The target was a PadR N-terminal domain-containing transcription regulator from Eubacteriales: MTLPLSAPMLDLLVLSVIAEEDAYGYQIGRIIKRASATMKDSALYPILKRLQENHFVETYDRQFQGRNRKYYTITDAGRQYLAELTEEWERYRTVVDDIVKGGNLS

The starting binder was an antibody Fv: VH: EVQLVQSGAEVKKPGASVKVSCKASGYTFTMHNIHWVRQAPGQGLEWIGGIKPYSGKTFYRRKFQGRVTMTADTSTSTVYMELSSLRSEDTAVYYCARVSRVNRAMQYWGQGTLVTVSS VL: DVQVTQSPSSLSASVGDRVTITCRSSESIKSDYGIIDLSWYLHKPGKAPQLLIYEADELESGVPDRFSGSGSGTDFTLTISSLQPEDFATYYCQQSFEYPYTFGQGTKVEIK

The predicted pose of the binder on its target:
Amino acid sequence: MTLPLSAPMLDLLVLSVIAEEDAYGYQIGRIIKRASATMKDSALYPILKRLQENHFVETYDRQFQGRNRKYYTITDAGRQYLAELTEEWERYRTVVDDIVKGGNLS
Amino acid sequence: EVQLVQSGAEVKKPGASVKVSCKASGYTFTMHNIHWVRQAPGQGLEWIGGIKPYSGKTFYRRKFQGRVTMTADTSTSTVYMELSSLRSEDTAVYYCARVSRVNRAMQYWGQGTLVTVSS
Amino acid sequence: DVQVTQSPSSLSASVGDRVTITCRSSESIKSDYGIIDLSWYLHKPGKAPQLLIYEADELESGVPDRFSGSGSGTDFTLTISSLQPEDFATYYCQQSFEYPYTFGQGTKVEIK
Repeated sequence: MTLPLSAPMLDLLVLSVIAEEDAYGYQIGRIIKRASATMKDSALYPILKRLQENHFVETYDRQFQGRNRKYYTITDAGRQYLAELTEEWERYRTVVDDIVKGGNLS
Repeated sequence: EVQLVQSGAEVKKPGASVKVSCKASGYTFTMHNIHWVRQAPGQGLEWIGGIKPYSGKTFYRRKFQGRVTMTADTSTSTVYMELSSLRSEDTAVYYCARVSRVNRAMQYWGQGTLVTVSS
Repeated sequence: DVQVTQSPSSLSASVGDRVTITCRSSESIKSDYGIIDLSWYLHKPGKAPQLLIYEADELESGVPDRFSGSGSGTDFTLTISSLQPEDFATYYCQQSFEYPYTFGQGTKVEIK
């Protein structure tokens, strides 16, 4: 049994990967599956499409030996959104740990 | 620009320990793993292990388990590899390398540190 | 553990020659997403190894296009289409499919 990830958490994971290194869909999927083992490949590409439509990522094609791959690169707007998601993740993580590990009394 | 700069050459006696440093710059230190590879004289490349700097989690090749310790200091962006109970066959050039998160290749390498173990 | 074995162990060639080096893994190294975690490195004495090819056939940025990789399953090939003076070195394949990462024993390319 695995805990499902919300859409903002998936955005956080995807943008975190792309922010450090440009990547194509299969590379992103391999990494994200480590955190969301129930995520289907069909769920990744709608996320990437939404991030592109919102101007958080851009794409370019790279052809090598007759193969075409669509690479994703993060934009300045994407980095700003990633920073906001990272702050929300830290708050979320702290609250969850408080409830699960530290109890619920101040 | 990504750079990995290692500490200088070491000469050690059998049974001693050596600690090699690898200082990283030009990227977010905690976002990428550092692996260690060595080459003994006349031999090929040999993978030793690696470390995740943000958590300190390590993974070692079984033959080095119990003799190798890798640590990371995020305040100095530096990884250390310590090898204990040195033997003459540990004479080698030791490299640190940054492994890509997306393609798992060792894209960036340190300049190497020669460790000589002699009587 | 996944082992990778190179052939030949050494070869002699002239500038301008086409050079082919093979690498065989002891088991398939294709991931769930169809990514082949096999890389090729160039190594010269006194210098750090240099990445040439990742994912079996992807050319690393800044590496000349006379280098190419191919293969699938367990059999992989590095090709240098026209050997240059700077290409005399030892070449290594390496799998990063699973720990421990393993290198081939190396192929030394020498001037004829």

Numbering is sequential along each chain, and binder residues are marked heavy or light. Every structure and binding verdict here was computed, not measured.

The site had three neighborhoods. Heavy CDR-H1 and CDR-H3 met the target's acidic E20 and E21. Light CDR-L1 lay along the target helix carrying Y26, Q27 and R30, which heavy CDR-H3 also reached. Acidic residues in light CDR-L2 faced a basic stretch containing target R62, R67 and R69. Each trial made one or two swaps in the baseline, meaning the best design so far.

## Trial 1: light E55Y and D57E

Light E55Y replaced a glutamate that hydrogen-bonded to target Y24 and Q27 and formed a salt bridge with R69. Light D57E lengthened the acid paired with target R67.

In silico, affinity declined steeply relative to the baseline. No reliable bound structure emerged, so the new contacts were unknown. Losing an acid beside the target's arginines was a plausible cause.

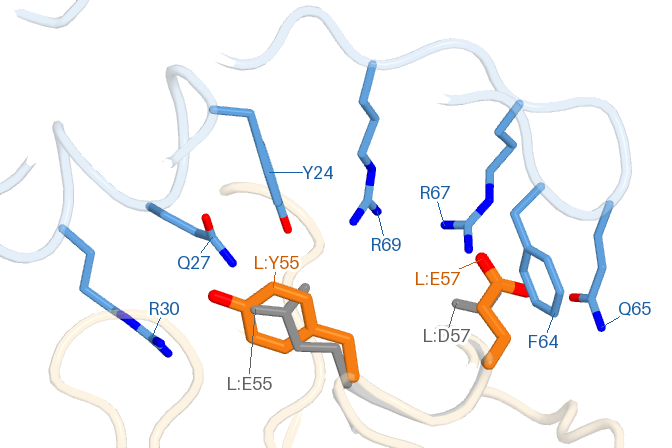
Light E55Y and D57E overlaid on the earlier pose near target Y24, Q27, R67 and R69, with old side chains gray, new ones orange and target residues blue. Only one of the repeated predictions is pictured each time, with dashes for its possible hydrogen bonds; some don't hold up in repeat predictions, and the text doesn't count them.

## Trial 2: light E55W

Light E55W changed only the glutamate that reached target Y24, Q27 and R69. According to the prediction, this variant bound far worse than the baseline, and its placement was uncertain. One swap here was enough to do the damage, probably because a bulky, uncharged indole could not stand in for a carboxylate accepting hydrogen bonds.

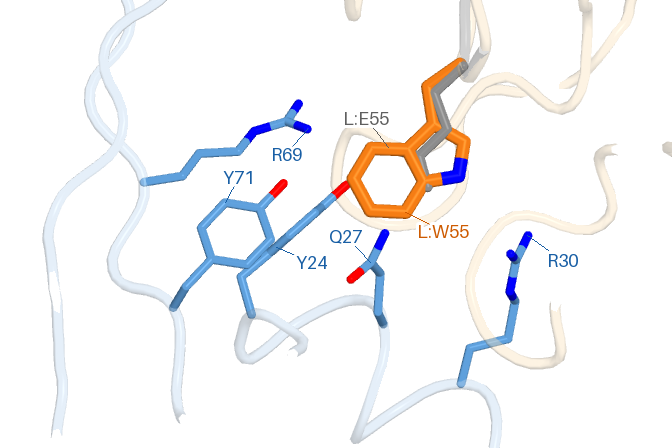
Light E55W overlaid on the earlier pose among target Y24, Q27, R30 and R69.

## Trial 3: heavy H32Y and light D57I

Heavy H32Y enlarged a CDR-H1 histidine that hydrogen-bonded to target E20 and rested against E21. Light D57I removed the charge facing target R67.

With both swaps, the binder was expected to bind much less avidly, and no dependable complex was found. Crowding by tyrosine or the missing salt bridge could have been responsible.

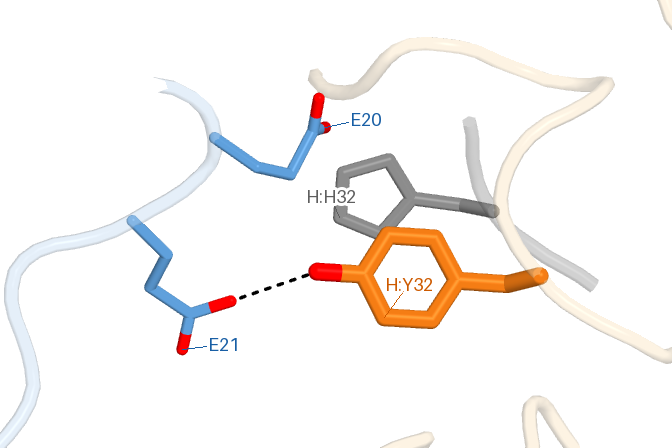
Heavy H32Y beside target E20 and E21.

## Trial 4: heavy S100R and N103E

Both swaps fell in CDR-H3. Heavy S100R replaced a serine hydrogen-bonded to target E21, and heavy N103E an asparagine that only grazed target Q27 and R30.

Computed affinity fell far below the baseline's, with no clear binding geometry. Both new charges looked complementary to their target neighbors, so the trouble may have been space or loop shape.

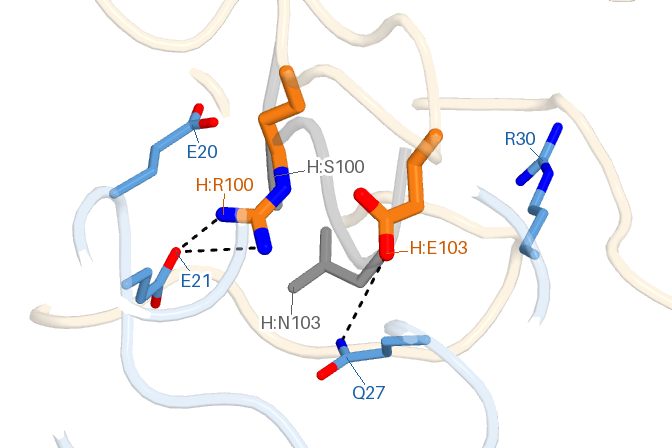
Heavy S100R and N103E with target E20, E21, Q27 and R30.

## Trial 5: heavy S100E and light E55M

Heavy S100E put an acid in place of the serine bonded to target E21. Light E55M substituted a nonpolar chain for the glutamate that engaged target Y24, Q27 and R69.

The prediction had this variant binding far worse than the baseline and left its contacts unresolved. Repulsion from target E21 and lost light-chain hydrogen bonds were both reasonable suspects.

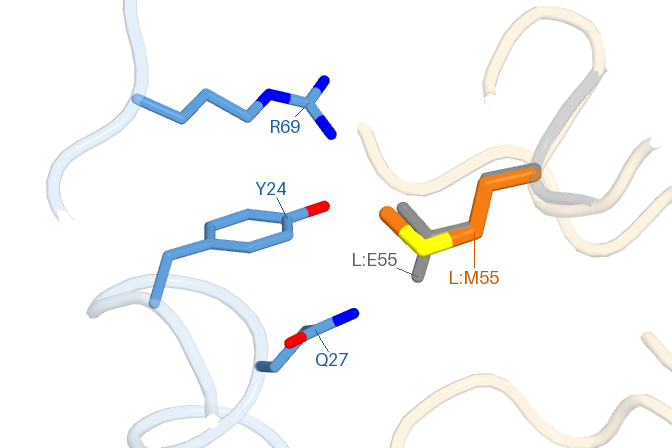
Light E55M overlaid on the earlier pose near target Y24, Q27 and R69.

## Trial 6: heavy H32F

Heavy H32F exchanged the histidine touching target E20 and E21 for a nonpolar ring. With this swap alone, the binder was predicted to hold the target much less tightly than the baseline did. It could not be placed with confidence. The larger ring may have fitted poorly in this version of the interface.

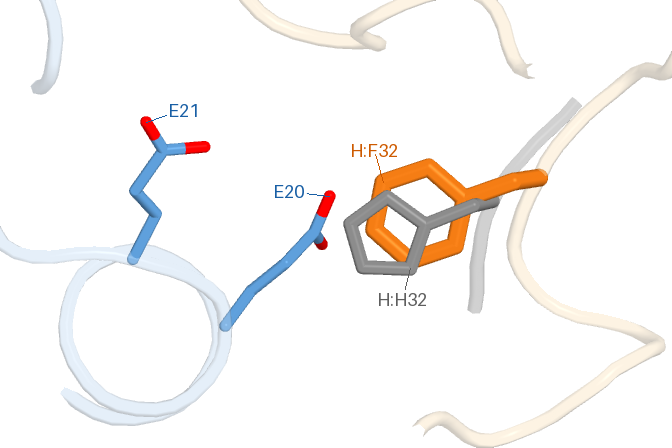
Heavy H32F next to target E20 and E21.

## Trial 7: heavy H32K

Heavy H32K put a positive charge where histidine had met target E20 and E21. In silico, affinity declined relative to the baseline, though less than with phenylalanine. Again no trustworthy pose emerged, suggesting that an opposite charge was not enough to suit this acidic patch.

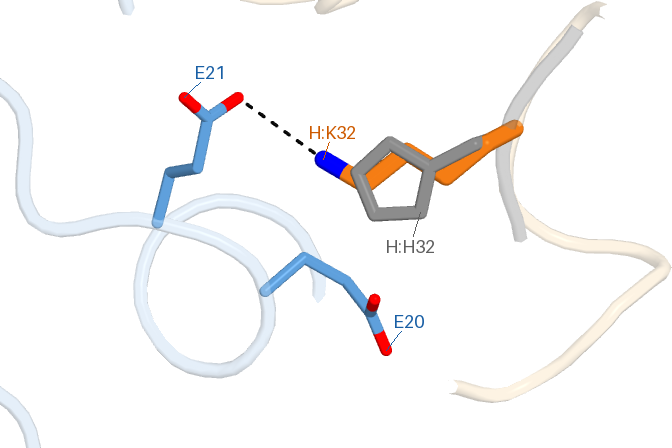
Heavy H32K with target E20 and E21.

## Trial 8: heavy H32L

Heavy H32L tried a branched hydrocarbon in place of the histidine bonded to target E20. According to the prediction, it bound about as well as the baseline, so the starting design stayed in place.

The leucine made no lasting target contact. Elsewhere, heavy R98 gained a salt bridge to target E20 and light D32 gained one to target R30, while light E55 lost its bridge to target R69. The histidine's hydrogen bond thus seemed dispensable, perhaps because other contacts compensated.

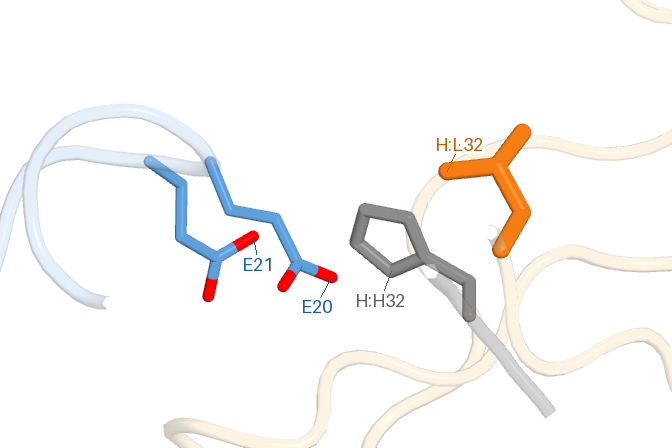
Heavy H32L near target E20 and E21.

## Trial 9: light I35Q

Light I35Q introduced an amide where a CDR-L1 isoleucine nestled against target Y26, Q27 and R30. With it, the binder was expected to bind far less avidly, and the modelled complex was unreliable. Flexible, polar glutamine probably made a poor substitute for a compact hydrophobic surface against the helix.

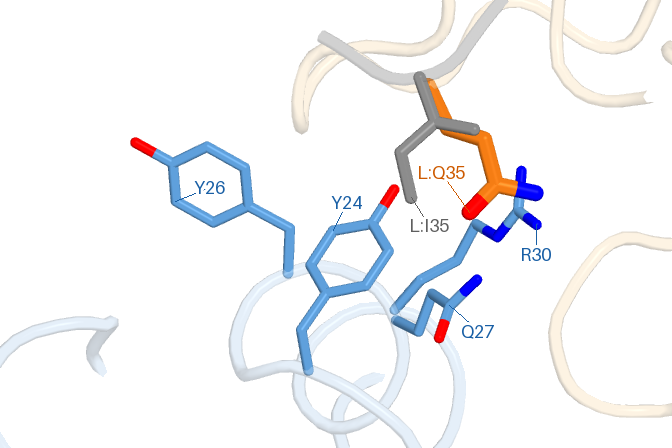
Light I35Q overlaid on the earlier pose beside target Y26, Q27 and R30.

## Trial 10: light Y33F

Light Y33F removed the hydroxyl from a CDR-L1 tyrosine lying against target Y26, G29, R30, K33 and D41. Computed affinity improved, and this variant became the baseline.

The ring kept its helix contacts but now touched target M39 and K40 instead of D41. Heavy H32 lost its hydrogen bond to target E20, and light E55 its bridge to target R69. Without a hydroxyl to accommodate, the ring may have settled more comfortably.

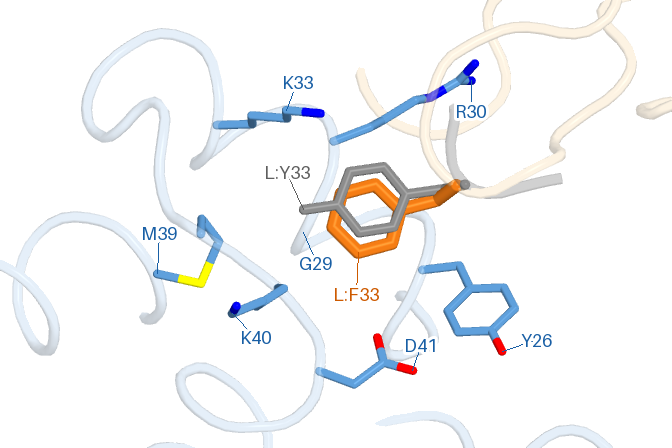
Light Y33F among target Y26, G29, R30, K33, M39, K40 and D41.

## Trial 11: heavy R101E

Heavy R101E reversed the charge of a CDR-H3 residue that had a backbone hydrogen bond to target E21. The variant was predicted to bind far worse than the baseline.

Yet the glutamate formed a salt bridge with target R34, and both bonds lost in the previous trial returned, although heavy H32 stopped leaning on target E21. These contacts did not explain the drop. Repulsion from target E20 and E21 might have.

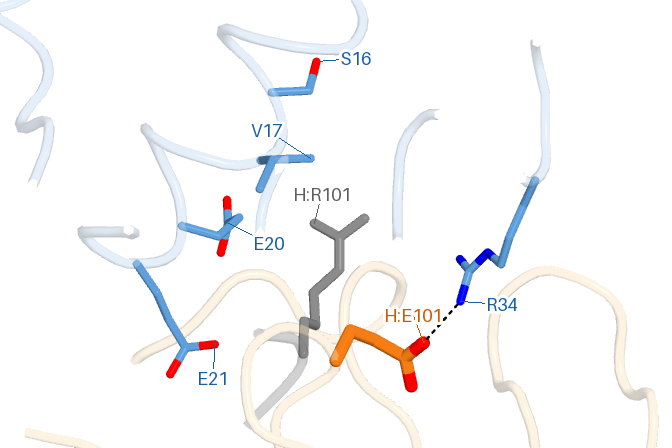
Heavy R101E with target E20, E21 and R34.

## Trial 12: heavy R104F and Q107N

Heavy R104F replaced a CDR-H3 arginine pressed against the likewise positive target R30. Heavy Q107N shortened a glutamine that only brushed target E21. With these swaps, the binder was expected to bind more avidly, and both joined light Y33F in the baseline.

The new phenylalanine lay against target R30, while the asparagine stayed peripheral. Target K33 lost its salt bridge with light D32 and its contact with light F33. Relief of charge repulsion was the likeliest explanation, although neither swap was tested alone.

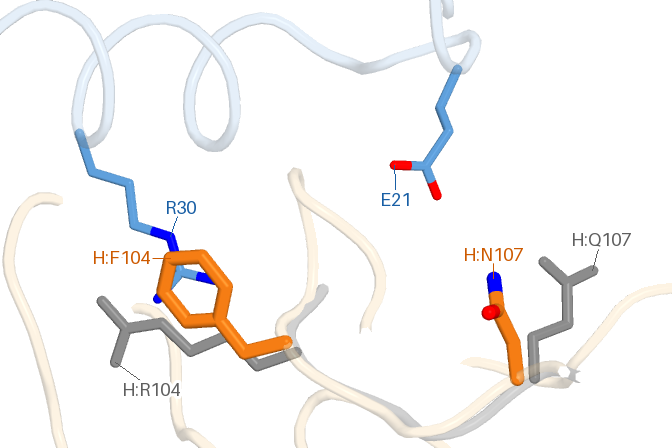
Heavy R104F and Q107N with target E21 and R30.

## Trial 13: light F33L and L59I

Light F33L removed the ring spanning target Y26, G29, R30, M39 and K40. Light L59I reshaped a CDR-L2 leucine that touched target F64 and had a backbone hydrogen bond to R62. In silico, affinity dropped sharply from the baseline.

Light I59 preserved its predecessor's contacts, but light L33 reached only target G29 and R30. Heavy R101 also lost its packing against target E20. New polar contacts elsewhere, including heavy T28 to target E20, apparently could not offset the reduced packing.

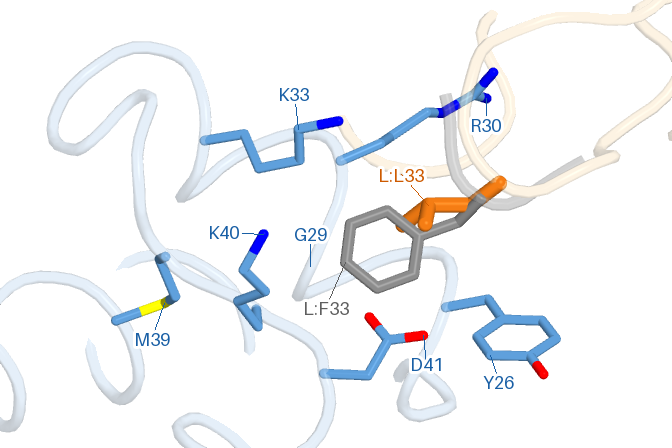
Light F33L near target Y26, G29, R30, M39 and K40.

## Trial 14: light D37W and L59F

Light D37W replaced the CDR-L1 aspartate paired with target R30, and light L59F enlarged the leucine beside target R62 and F64. According to the prediction, the variant bound far worse than the baseline, with no convincing bound arrangement. Removing the salt bridge could have caused this, as could extra bulk at either position.

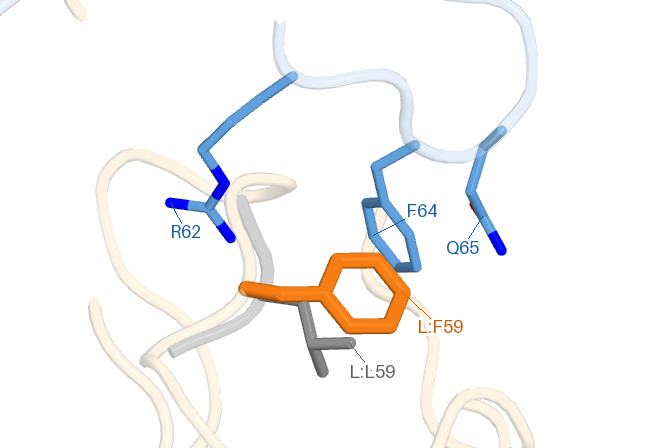
Light L59F overlaid on the earlier pose near target R62, F64 and Q65.

## Trial 15: light F33I and E55T

Light F33I exchanged the ring covering the target helix and adjoining loop for a branched chain. Light E55T shortened and neutralized the glutamate that hydrogen-bonded to target Y24 and Q27 and by now paired with R30.

With both, the binder was expected to hold on far more weakly, and its position was unresolved. Each smaller side chain probably fell short of its former partners.

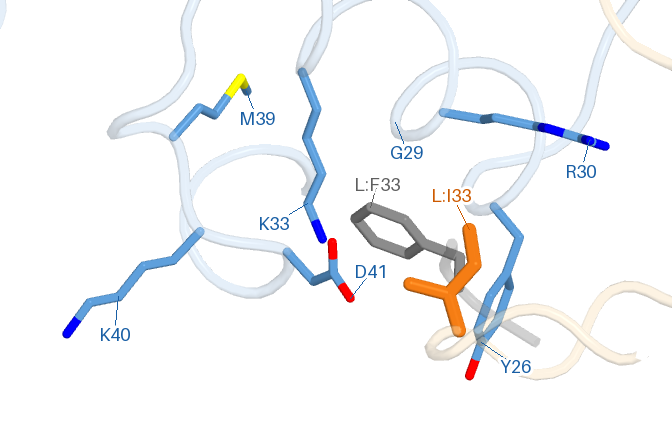
Light F33I with target Y26, G29, R30, M39 and K40.

## Trial 16: heavy H32F and K57E

Heavy H32F replaced a histidine that now only rested on target E21. Heavy K57E reversed a CDR-H2 charge with no persistent target contact. Computed affinity improved over the baseline, and both swaps were kept.

The phenylalanine lay against target E20 and E21, while the glutamate found no steady partner. Heavy H32F alone had fared very badly in the starting design, and the contacts did not explain the reversal. The intervening swaps may have made room for the ring, or heavy K57E may have helped through longer-range electrostatics.

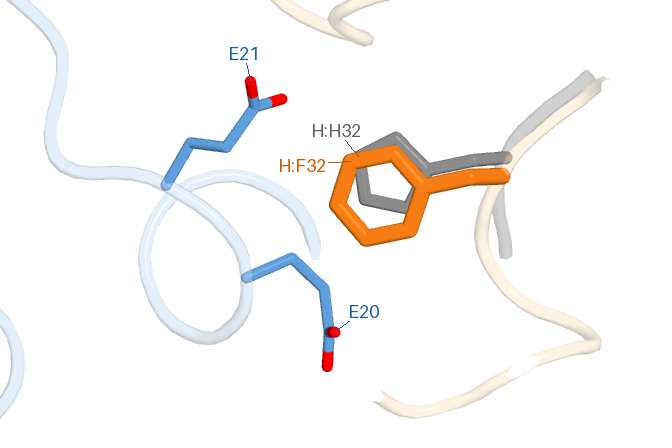
Heavy H32F alongside target E20 and E21.

## The final design

The best design carried light Y33F with heavy H32F, K57E, R104F and Q107N. It was predicted to bind far better than the start, through a confidently modelled interface.

Its sequence was: VH: EVQLVQSGAEVKKPGASVKVSCKASGYTFTMFNIHWVRQAPGQGLEWIGGIKPYSGETFYRRKFQGRVTMTADTSTSTVYMELSSLRSEDTAVYYCARVSRVNFAMNYWGQGTLVTVSS VL: DVQVTQSPSSLSASVGDRVTITCRSSESIKSDFGIIDLSWYLHKPGKAPQLLIYEADELESGVPDRFSGSGSGTDFTLTISSLQPEDFATYYCQQSFEYPYTFGQGTKVEIK

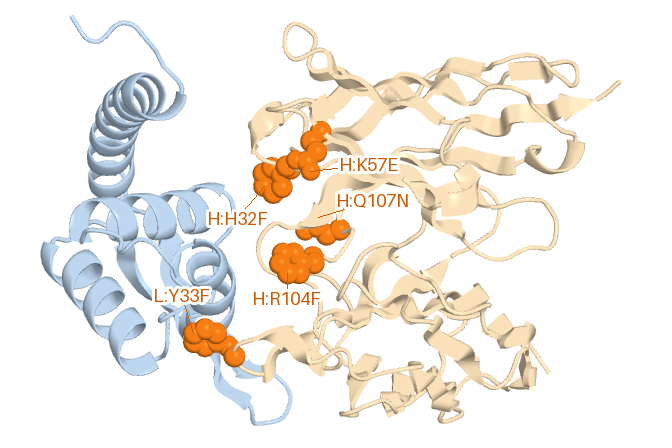
The whole final complex, with the target pale blue, the binder pale orange and side chains that differ from the start as orange spheres.

## What this target wanted

Along the target's Y26 to R30 helix, the predictions favored hydrophobic packing: phenylalanine over tyrosine at light 33, and isoleucine over glutamine at light 35. Target R30 was best surrounded by nonpolar surfaces and acids, with heavy F104 in place of a competing arginine and light D37 and E55 supplying salt bridges. Light E55 also hydrogen-bonded to target Y24 and Q27, and every variant lacking it ranked far lower. Nearby, the best design retained acids at light 57 and 58 for target R67 and R69, and leucine at light 59 for target F64.

At target E20 and E21, the predictions favored keeping small, polar heavy S100 and positive heavy R101, with heavy M31 and V102 packing alongside. Heavy 32 depended on context, with phenylalanine favored only in the company of the other retained swaps.

The changes to avoid were an acid at heavy 101, bulky replacements for the light chain's interface acids, and smaller or more polar side chains at light 33 and 35. Simply adding an opposite charge beside a charged target residue did not improve predicted binding.